Mutating a minibinder against a Pontibacillus DUF4937 protein

The surface covered by this binder had two main parts: a stretch of β-strand with backbone groups available for hydrogen bonding, and a neighboring helical region with a mix of charged and nonpolar side chains. It belonged to a DUF4937 domain-containing protein from Pontibacillus, and the binder was an 88-residue minibinder. All structures and binding effects described here are model predictions, so experiments might show something different.

Target sequence: MILKRIKCHVPVNLKESFQEAQTYWSDLSEMDGFSGQFGGWDSSDLETAYIFSFWEDLSSYQKFMRNMHDRFVQNNGQERTYDGIWVTLYHRESPLVIPPFAQLETCSISHKSDLESRYVFSSINNKSHTISLAFDTTPISGEVSIQLEKSWNVERL

Starting binder sequence: MKEEIEKIYEKLEEAYEEHAKEAPEDDEITEPEGPEGLKLIIKFLEKLLKEKGVTKTPEEIEQILKDNGVSGYISLESFEKVYKKLIS

This is the structural model for those sequences.
Amino acid sequence: MILKRIKCHVPVNLKESFQEAQTYWSDLSEMDGFSGQFGGWDSSDLETAYIFSFWEDLSSYQKFMRNMHDRFVQNNGQERTYDGIWVTLYHRESPLVIPPFAQLETCSISHKSDLESRYVFSSINNKSHTISLAFDTTPISGEVSIQLEKSWNVERL
Amino acid sequence: MKEEIEKIYEKLEEAYEEHAKEAPEDDEITEPEGPEGLKLIIKFLEKLLKEKGVTKTPEEIEQILKDNGVSGYISLESFEKVYKKLIS
Repeated sequence: MILKRIKCHVPVNLKESFQEAQTYWSDLSEMDGFSGQFGGWDSSDLETAYIFSFWEDLSSYQKFMRNMHDRFVQNNGQERTYDGIWVTLYHRESPLVIPPFAQLETCSISHKSDLESRYVFSSINNKSHTISLAFDTTPISGEVSIQLEKSWNVERL
Repeated sequence: MKEEIEKIYEKLEEAYEEHAKEAPEDDEITEPEGPEGLKLIIKFLEKLLKEKGVTKTPEEIEQILKDNGVSGYISLESFEKVYKKLIS
């Protein structure tokens, strides 16, 4: 399974535009190998948005990027709604079983290789670098806590 | 021509992978989207065009990319459009 983690810097005057543009990704549910997408705002940095996009494998993700991604970006005007974007791909050998996204309120991110985080992924380019996701937990000091936006949810059909 | 363009695009995909492997200690850039991706595409196209005997400046390449809606990662469809404009 592939996790695409997208981090955007969104100036305050663009937040409404970013919020609206992020609701226009529903056609992703029809893409071969797409497994779900959700996101929201960093609770301690309200100008930082995170989006998590899940794909069955690297091949299905690359096919989307090769053939379809430009159409989504151009149609949604998303690139005009932020002034910084950082994208990292992570891999996990086992597929995830995540609760229905509508039930999720928060997502915590950790890059430390400590502990019993339930959903751990390794960077595809540097396997010593990991990301762990936890849902609806009390954030630990140093973790990023994301307040999830239900209107950004895209479920697999 | 279509087969040639697809082979060139595969080389660009390889350049994306090589860029990701050379990412700095900051582990936040493994897909070159946004300005870093645009720089990579411009550099790739400048080298390619020079090999084909076509003279374009980085600024001319950037303008053609932007005119075709490319701000970072480029799809095969957009690449085909841009490449045809650059060699015409």

At the start, a binder loop running from Asp27 to Glu33 lay along the target strand around Val87 and Thr88. In the helical region, binder Tyr9 rested against target Arg66, while binder Ser75 and Ser78 hydrogen bonded to target Asp70. Each step below was compared with the baseline, meaning the best design up to that point.

The first step was Glu10→Tyr in the binder's first helix, where the glutamate only grazed target Arg66. Predicted binding was about the same, and the mutation was not kept. The tyrosine packed against Arg66, as aromatic rings often do with arginine, but binder Thr30 lost its contact with target Asn125 while binder Glu25 gained one with target His129, for no net benefit.

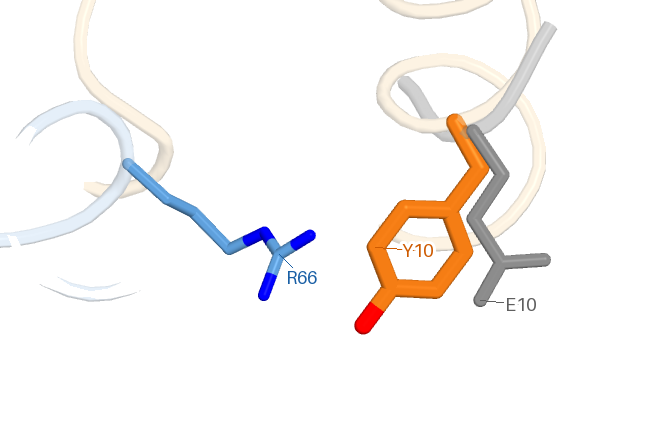
Glu10→Tyr beside target Arg66, with the old side chain in gray, the new one in orange and the target residue in blue. Here and below, any dashes link polar atoms that lie close in one sampled model; only those that persist from model to model count as bonds in the text.

Glu10→Gln replaced the same glutamate at the fringe of target Arg66 with a neutral amide. The calculation again showed no real preference, so the baseline stood. Glutamine made no lasting contact with the target, which suggested that the original negative charge had contributed little.

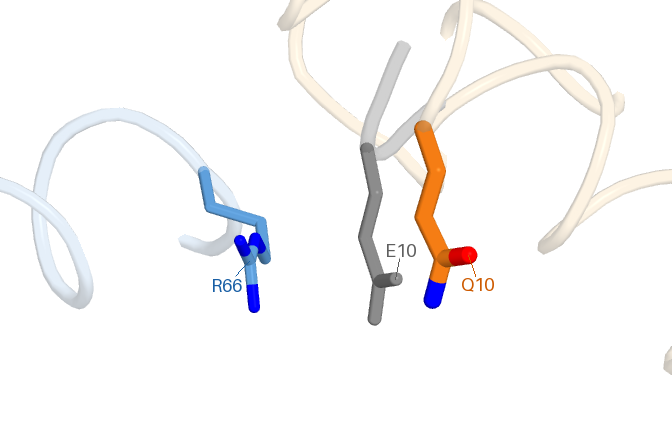
Glu10→Gln beside target Arg66.

Next came Glu33→Trp/Ser78→Lys. In the binder loop, Glu33 had formed a salt bridge with target Lys4 and touched target Val87, while Ser78, in the fourth helix, had hydrogen bonded to target Asp70. Predicted binding was weaker, and the pair was dropped. The model could not place this variant reliably, so its contacts were unknown. Either bulky replacement might have crowded its site.

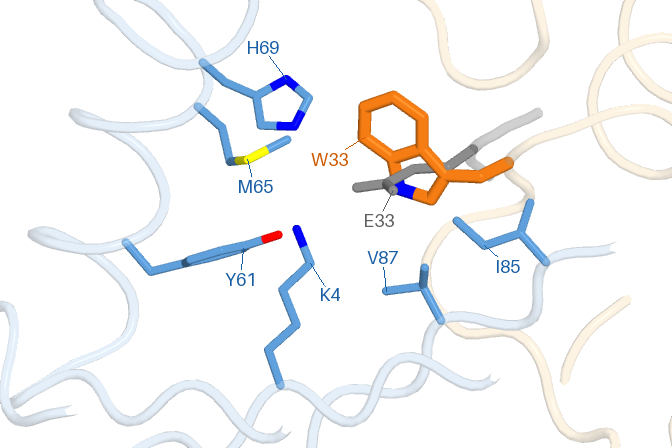
Glu33→Trp among target residues including Lys4, Ile85 and Val87.

Glu33→Thr/Ser75→Lys changed the partner of target Lys4 again, together with a loop serine that held target Asp70 through both backbone and side chain. The calculation disfavored the pair and gave no trustworthy pose. A lysine near an aspartate looks attractive on paper, but its long side chain may be a poor substitute for a short hydroxyl, although the threonine could also have been responsible.

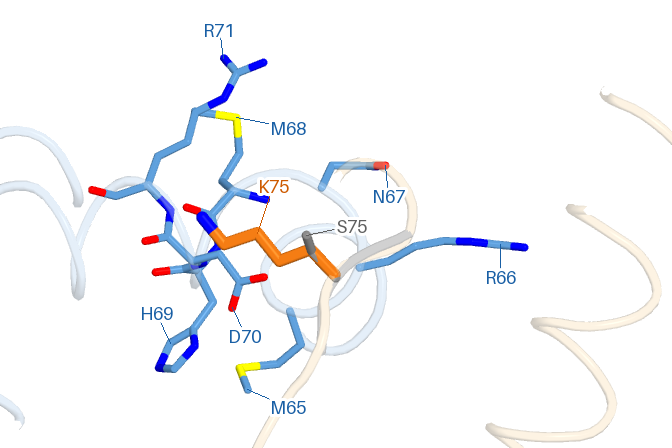
Ser75→Lys, overlaid on the baseline pose, near target Arg66, His69 and Asp70.

Ser78→Glu altered only the helical serine that hydrogen bonded to target Asp70. Binding was predicted to be weaker, so the serine stayed. With no dependable pose the cause could only be inferred, but a small hydrogen bond donor had become a longer, negatively charged group beside another carboxylate, making repulsion or crowding plausible.

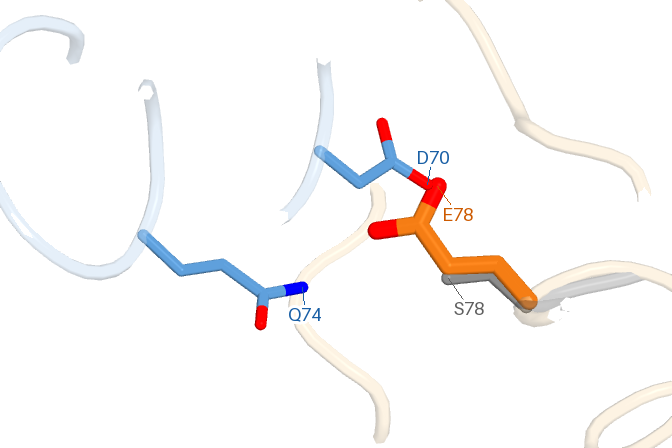
Ser78→Glu, overlaid on the baseline pose, near target Asp70 and Gln74.

The step Glu31→Thr addressed the middle of the binder loop. The glutamate had lain against target Tyr61, Val87 and Leu89 and shared a backbone hydrogen bond with Val87. Predicted binding was essentially unchanged, and the baseline was retained. Threonine kept only the packing against Val87, and binder Thr30 lost contact with target Thr88 and Asn125. The contacts did not explain why these losses were tolerated.

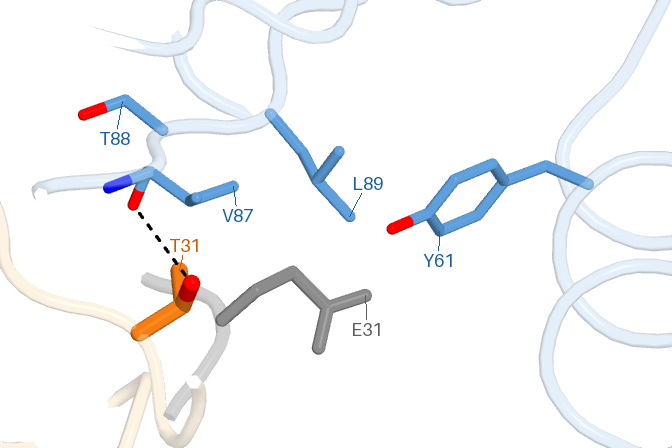
Glu31→Thr with target Tyr61, Val87, Thr88 and Leu89.

Glu33→Asp/Gly69→Lys shortened the acid paired with target Lys4 and added a side chain to a loop glycine that brushed target Gln74. The calculation found little difference, and neither mutation was adopted. Asp33 lost the salt bridge and touched target Ile85, while Lys69 remained marginal. Binder Thr30 gained contacts with target Leu89 and Ile124, among other shifts, so the salt bridge was perhaps either dispensable or compensated for.

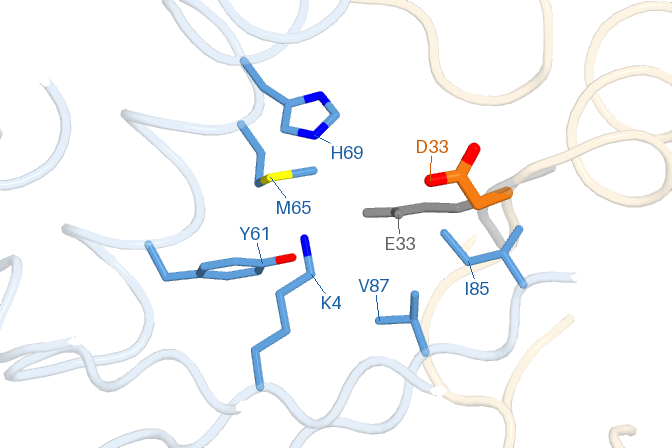
Glu33→Asp near target Lys4, Ile85 and Val87.

In Glu28→Asp/Ser75→Val, the loop glutamate had formed a salt bridge with target Lys7 and backbone hydrogen bonds to target Val87 and Thr88, and the serine had bonded to target Asp70. This combination weakened predicted binding and was set aside. Its placement was uncertain. Valine has no hydroxyl to offer Asp70, a possible cost that could not be separated from the shortening of Glu28.

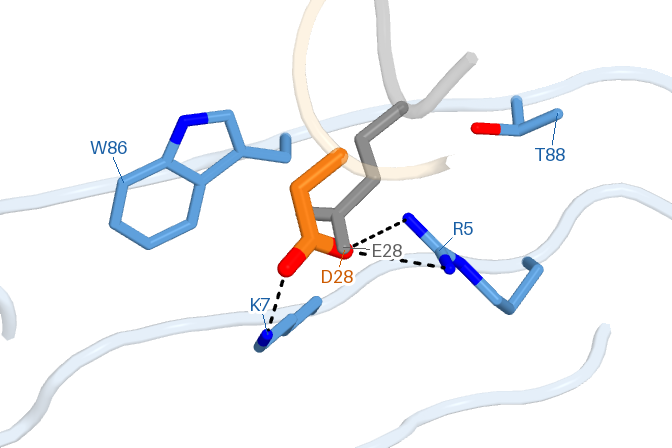
Glu28→Asp with target Arg5, Lys7, Trp86 and Thr88.

Tyr9→Asn/Glu28→Pro replaced the first-helix ring resting on target Arg66 and the loop glutamate paired with target Lys7. The variant was disfavored by the calculation, which did not settle on a binding mode. Proline restricts the backbone and lacks an amide hydrogen, and asparagine offers much less surface than tyrosine, so either might have contributed.

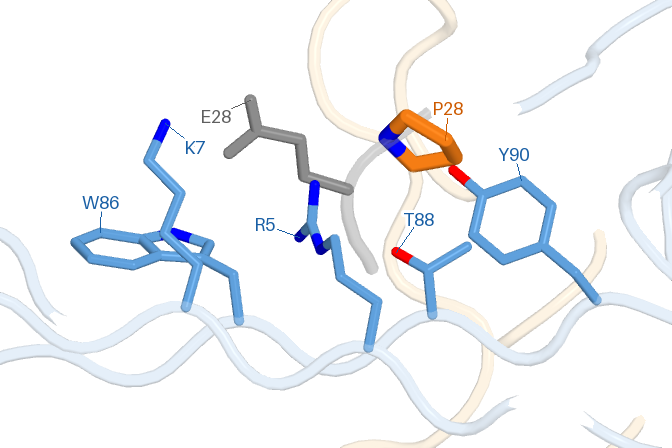
Glu28→Pro near target Arg5, Lys7, Trp86 and Thr88.

The following step, Asp27→Tyr/Ser75→His, put rings in place of a loop aspartate whose backbone bonded to target Thr88 and the serine at target Asp70. Weaker predicted binding left the baseline in place, and no reliable contacts emerged. Three different replacements of Ser75 had now fared poorly, hinting at a need for a small polar residue, though each had come with a second mutation.

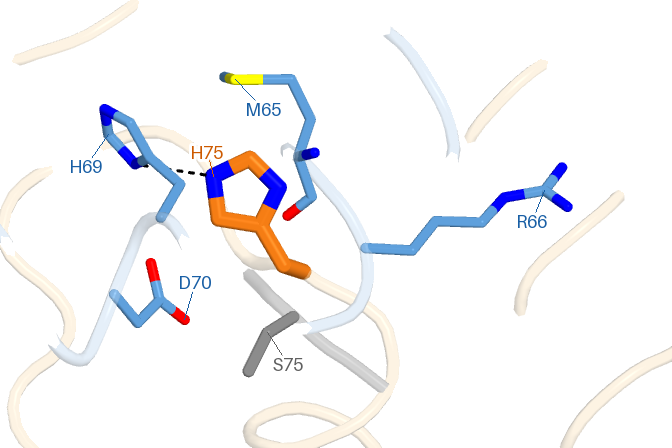
Ser75→His with target Met65, Arg66, His69 and Asp70.

Asp27→Ile/Glu33→Ile made both ends of the loop segment hydrophobic, where Asp27 had met target Thr88 and Glu33 had met target Lys4 and Val87. The calculation disfavored the change, and the binder's position was poorly defined. Removing two acids near the target's Lys4, Arg5 and Lys7 may have reduced charge complementarity.

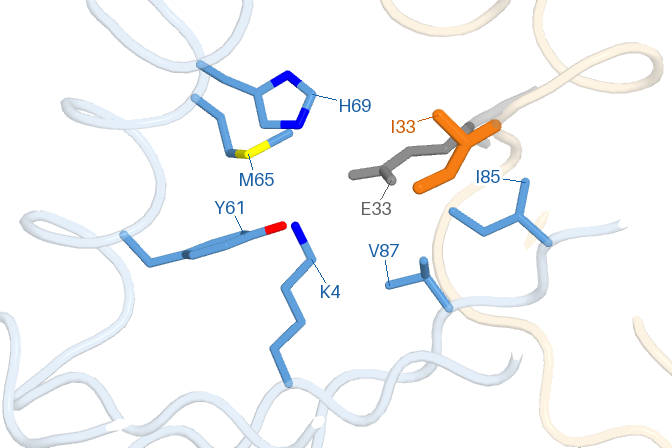
Glu33→Ile near target Lys4, Tyr61, Ile85 and Val87.

Thr30→Asn changed a loop residue that hydrogen bonded to the backbone of target Val87 and Leu89 and touched target Thr88 and Asn125. Predicted binding was stronger, and this variant became the baseline. Asn30 preserved the backbone pairing with Val87 and the bond to Leu89 while adding a hydrogen bond to target Ser123. Its amide reaches farther than a threonine hydroxyl, which probably allowed it to link the two target strands.

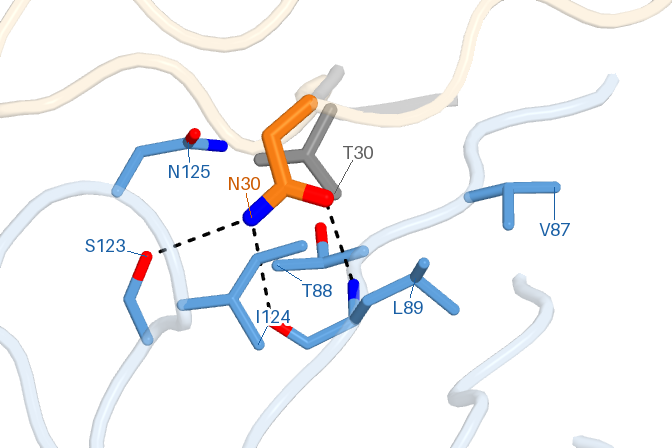
Thr30→Asn with target Val87, Leu89, Ser123 and Asn125.

With Asn30 in place, the next step was Glu10→Arg/His19→Tyr. Glu10 had been at the edge of target Arg66, and His19, in a loop, had no persistent target contact. The calculation favored the pair, and both were carried forward. Arg10 sat close to the like-charged Arg66 and Tyr19 still made no steady contact, so neither offered an obvious explanation. Binder Asn30 gained a hydrogen bond to target Asn125, suggesting an indirect effect that could not be assigned to either mutation.

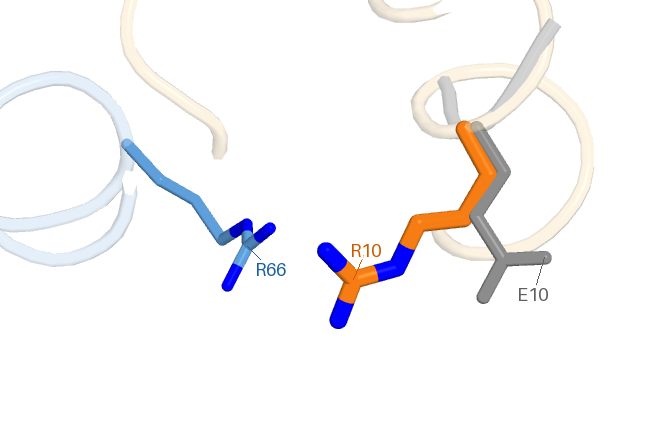
Glu10→Arg beside target Arg66.

Glu31→Asn was then made alone. In this baseline the glutamate hydrogen bonded to target Tyr61, besides packing against Tyr61, Val87 and Leu89 and pairing with the Val87 backbone. Predicted binding was far weaker, so Glu31 remained. Asparagine kept only the Val87 packing, and binder Asn30 lost its bond to target Asn125 and its packing against Leu89. The shorter side chain may have unsettled the loop, but length could not be the whole story, since threonine had been tolerated in the starting design.

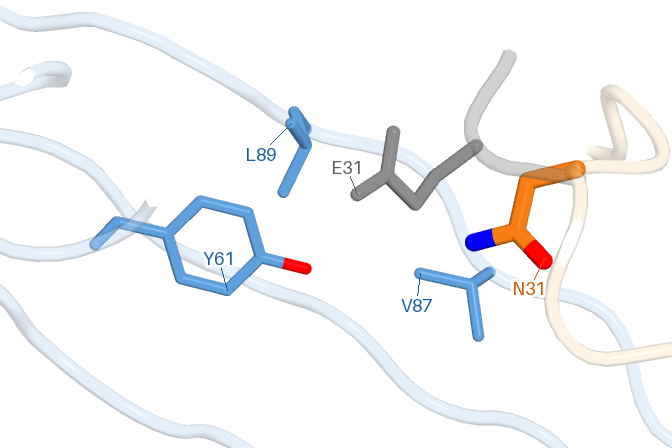
Glu31→Asn with target Tyr61, Val87 and Leu89.

Ala23→Tyr/Gly34→Ala enlarged two small loop residues that had only skimmed target Asn125 and Ile85, respectively. The calculation strongly disfavored this variant and could not position it with confidence. Tyrosine may have lacked room, or the loop may have needed glycine's flexibility. Residues with little direct contact can still shape an interface.

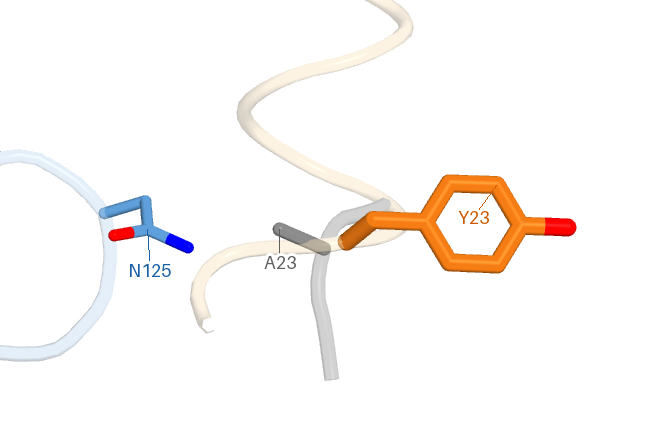
Ala23→Tyr, overlaid on the baseline pose, beside target Asn125.

Glu17→Leu/Glu28→Ala exchanged two acids for nonpolar residues. Glu17, in the first helix, had scarcely reached target Gln62, whereas Glu28 by now formed salt bridges with target Arg5 and Lys7 and lay against target Trp86. Predicted binding was much stronger, and both mutations entered the baseline. Leu17 packed against target Leu58, and Ala28 kept a backbone hydrogen bond to target Thr88. Elsewhere, the backbones of binder Tyr19 and Asp26 bonded to target Asn125 and Arg5, respectively, although some other contacts disappeared. New hydrophobic packing and a resettled loop plausibly outweighed the lost salt bridges, but neither mutation was tested alone.

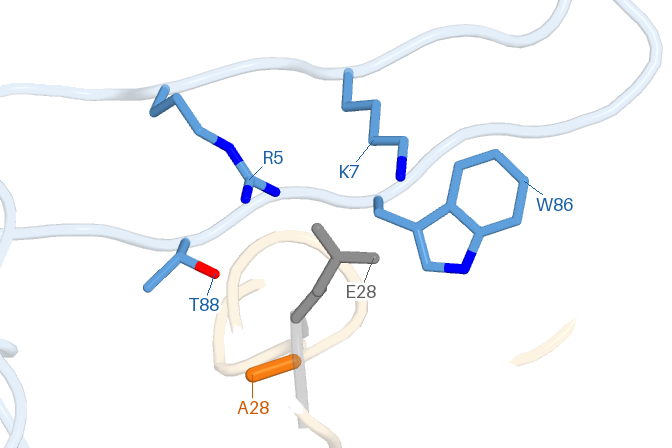
Glu28→Ala with target Arg5, Lys7, Trp86 and Thr88.

Glu31→Asn/Leu38→Ile combined a change to the glutamate lying across target Tyr61, Val87 and Leu89 with one at a second-helix leucine that had no steady target contact. The result was weaker predicted binding, and the baseline held. Asn31 again touched only Val87, Ile38 made no lasting contact, and the new backbone bonds from binder Tyr19 and Asp26 were lost. Given its earlier effect alone, the asparagine was the likelier cause.

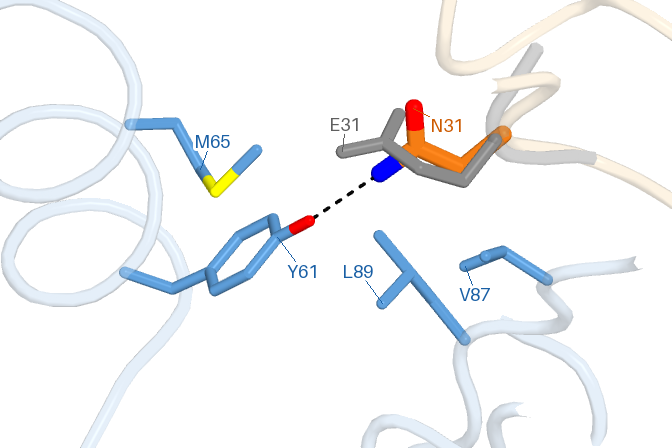
Glu31→Asn with target Tyr61, Met65, Val87 and Leu89.

Ile8→Leu/Glu31→Asn replaced the same glutamate along with a first-helix isoleucine that did not engage the target. This pair was heavily disfavored by the calculation. Leu8 stayed off the interface, and Asn31 retained a hydrogen bond to target Tyr61 but lost the Val87 backbone pairing and the packing against Tyr61 and Leu89. Binder Leu17 also parted from target Leu58. The Tyr61 bond by itself apparently could not stand in for glutamate's fit.

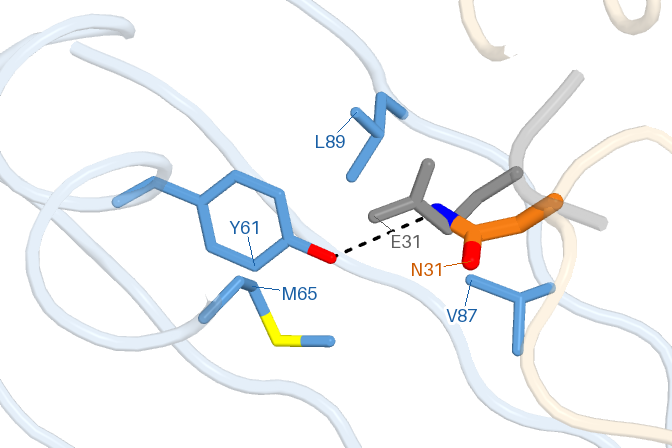
Glu31→Asn near target Tyr61, Met65, Val87 and Leu89.

The best design overall carried Glu10→Arg/Glu17→Leu/His19→Tyr/Glu28→Ala/Thr30→Asn. Its predicted binding was far stronger than that of the starting design, and its interface was modelled with confidence.

Final binder sequence: MKEEIEKIYRKLEEAYLEYAKEAPEDDAINEPEGPEGLKLIIKFLEKLLKEKGVTKTPEEIEQILKDNGVSGYISLESFEKVYKKLIS

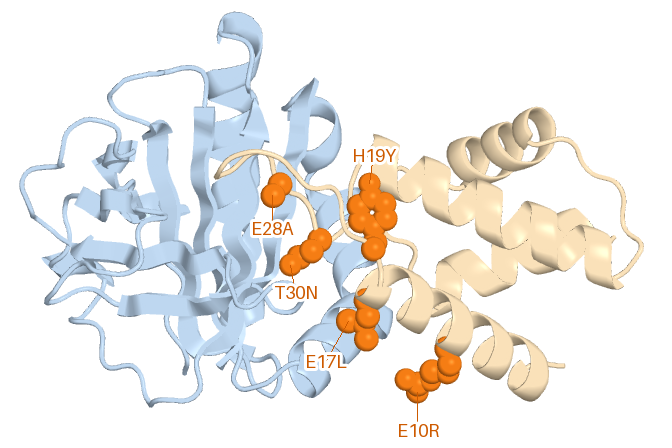
The whole final complex, with the target in pale blue, the binder in pale orange and the side chains that differ from the start as orange spheres.

For this target, the predictions favored a binder loop paired with the backbone of target Val87. Within that loop they preferred asparagine at position 30, whose amide reached target Leu89, Ser123 and Asn125, and glutamate at 31, lying across target Tyr61, Val87 and Leu89. Binder Ile29 supplied nonpolar contact with target Trp86, and acids at 26, 27 and 33 met target Arg5, Lys7 and Lys4. A leucine at 17, against target Leu58, was favored together with a small alanine at 28. On the helical side, the best design kept aromatic Tyr9 and Tyr73 against target Arg66 and Met65, and small hydroxyl side chains at 75 and 78 for target Asp70. Binder Arg10 and Tyr19 helped as a pair, for unclear reasons.

The predictions argued most directly against asparagine at binder position 31 and glutamate at 78. With less certainty, because the mutations came in pairs, they also discouraged larger residues at 75, removal of the acid at 27 or 33, and enlarging Ala23 and Gly34 together.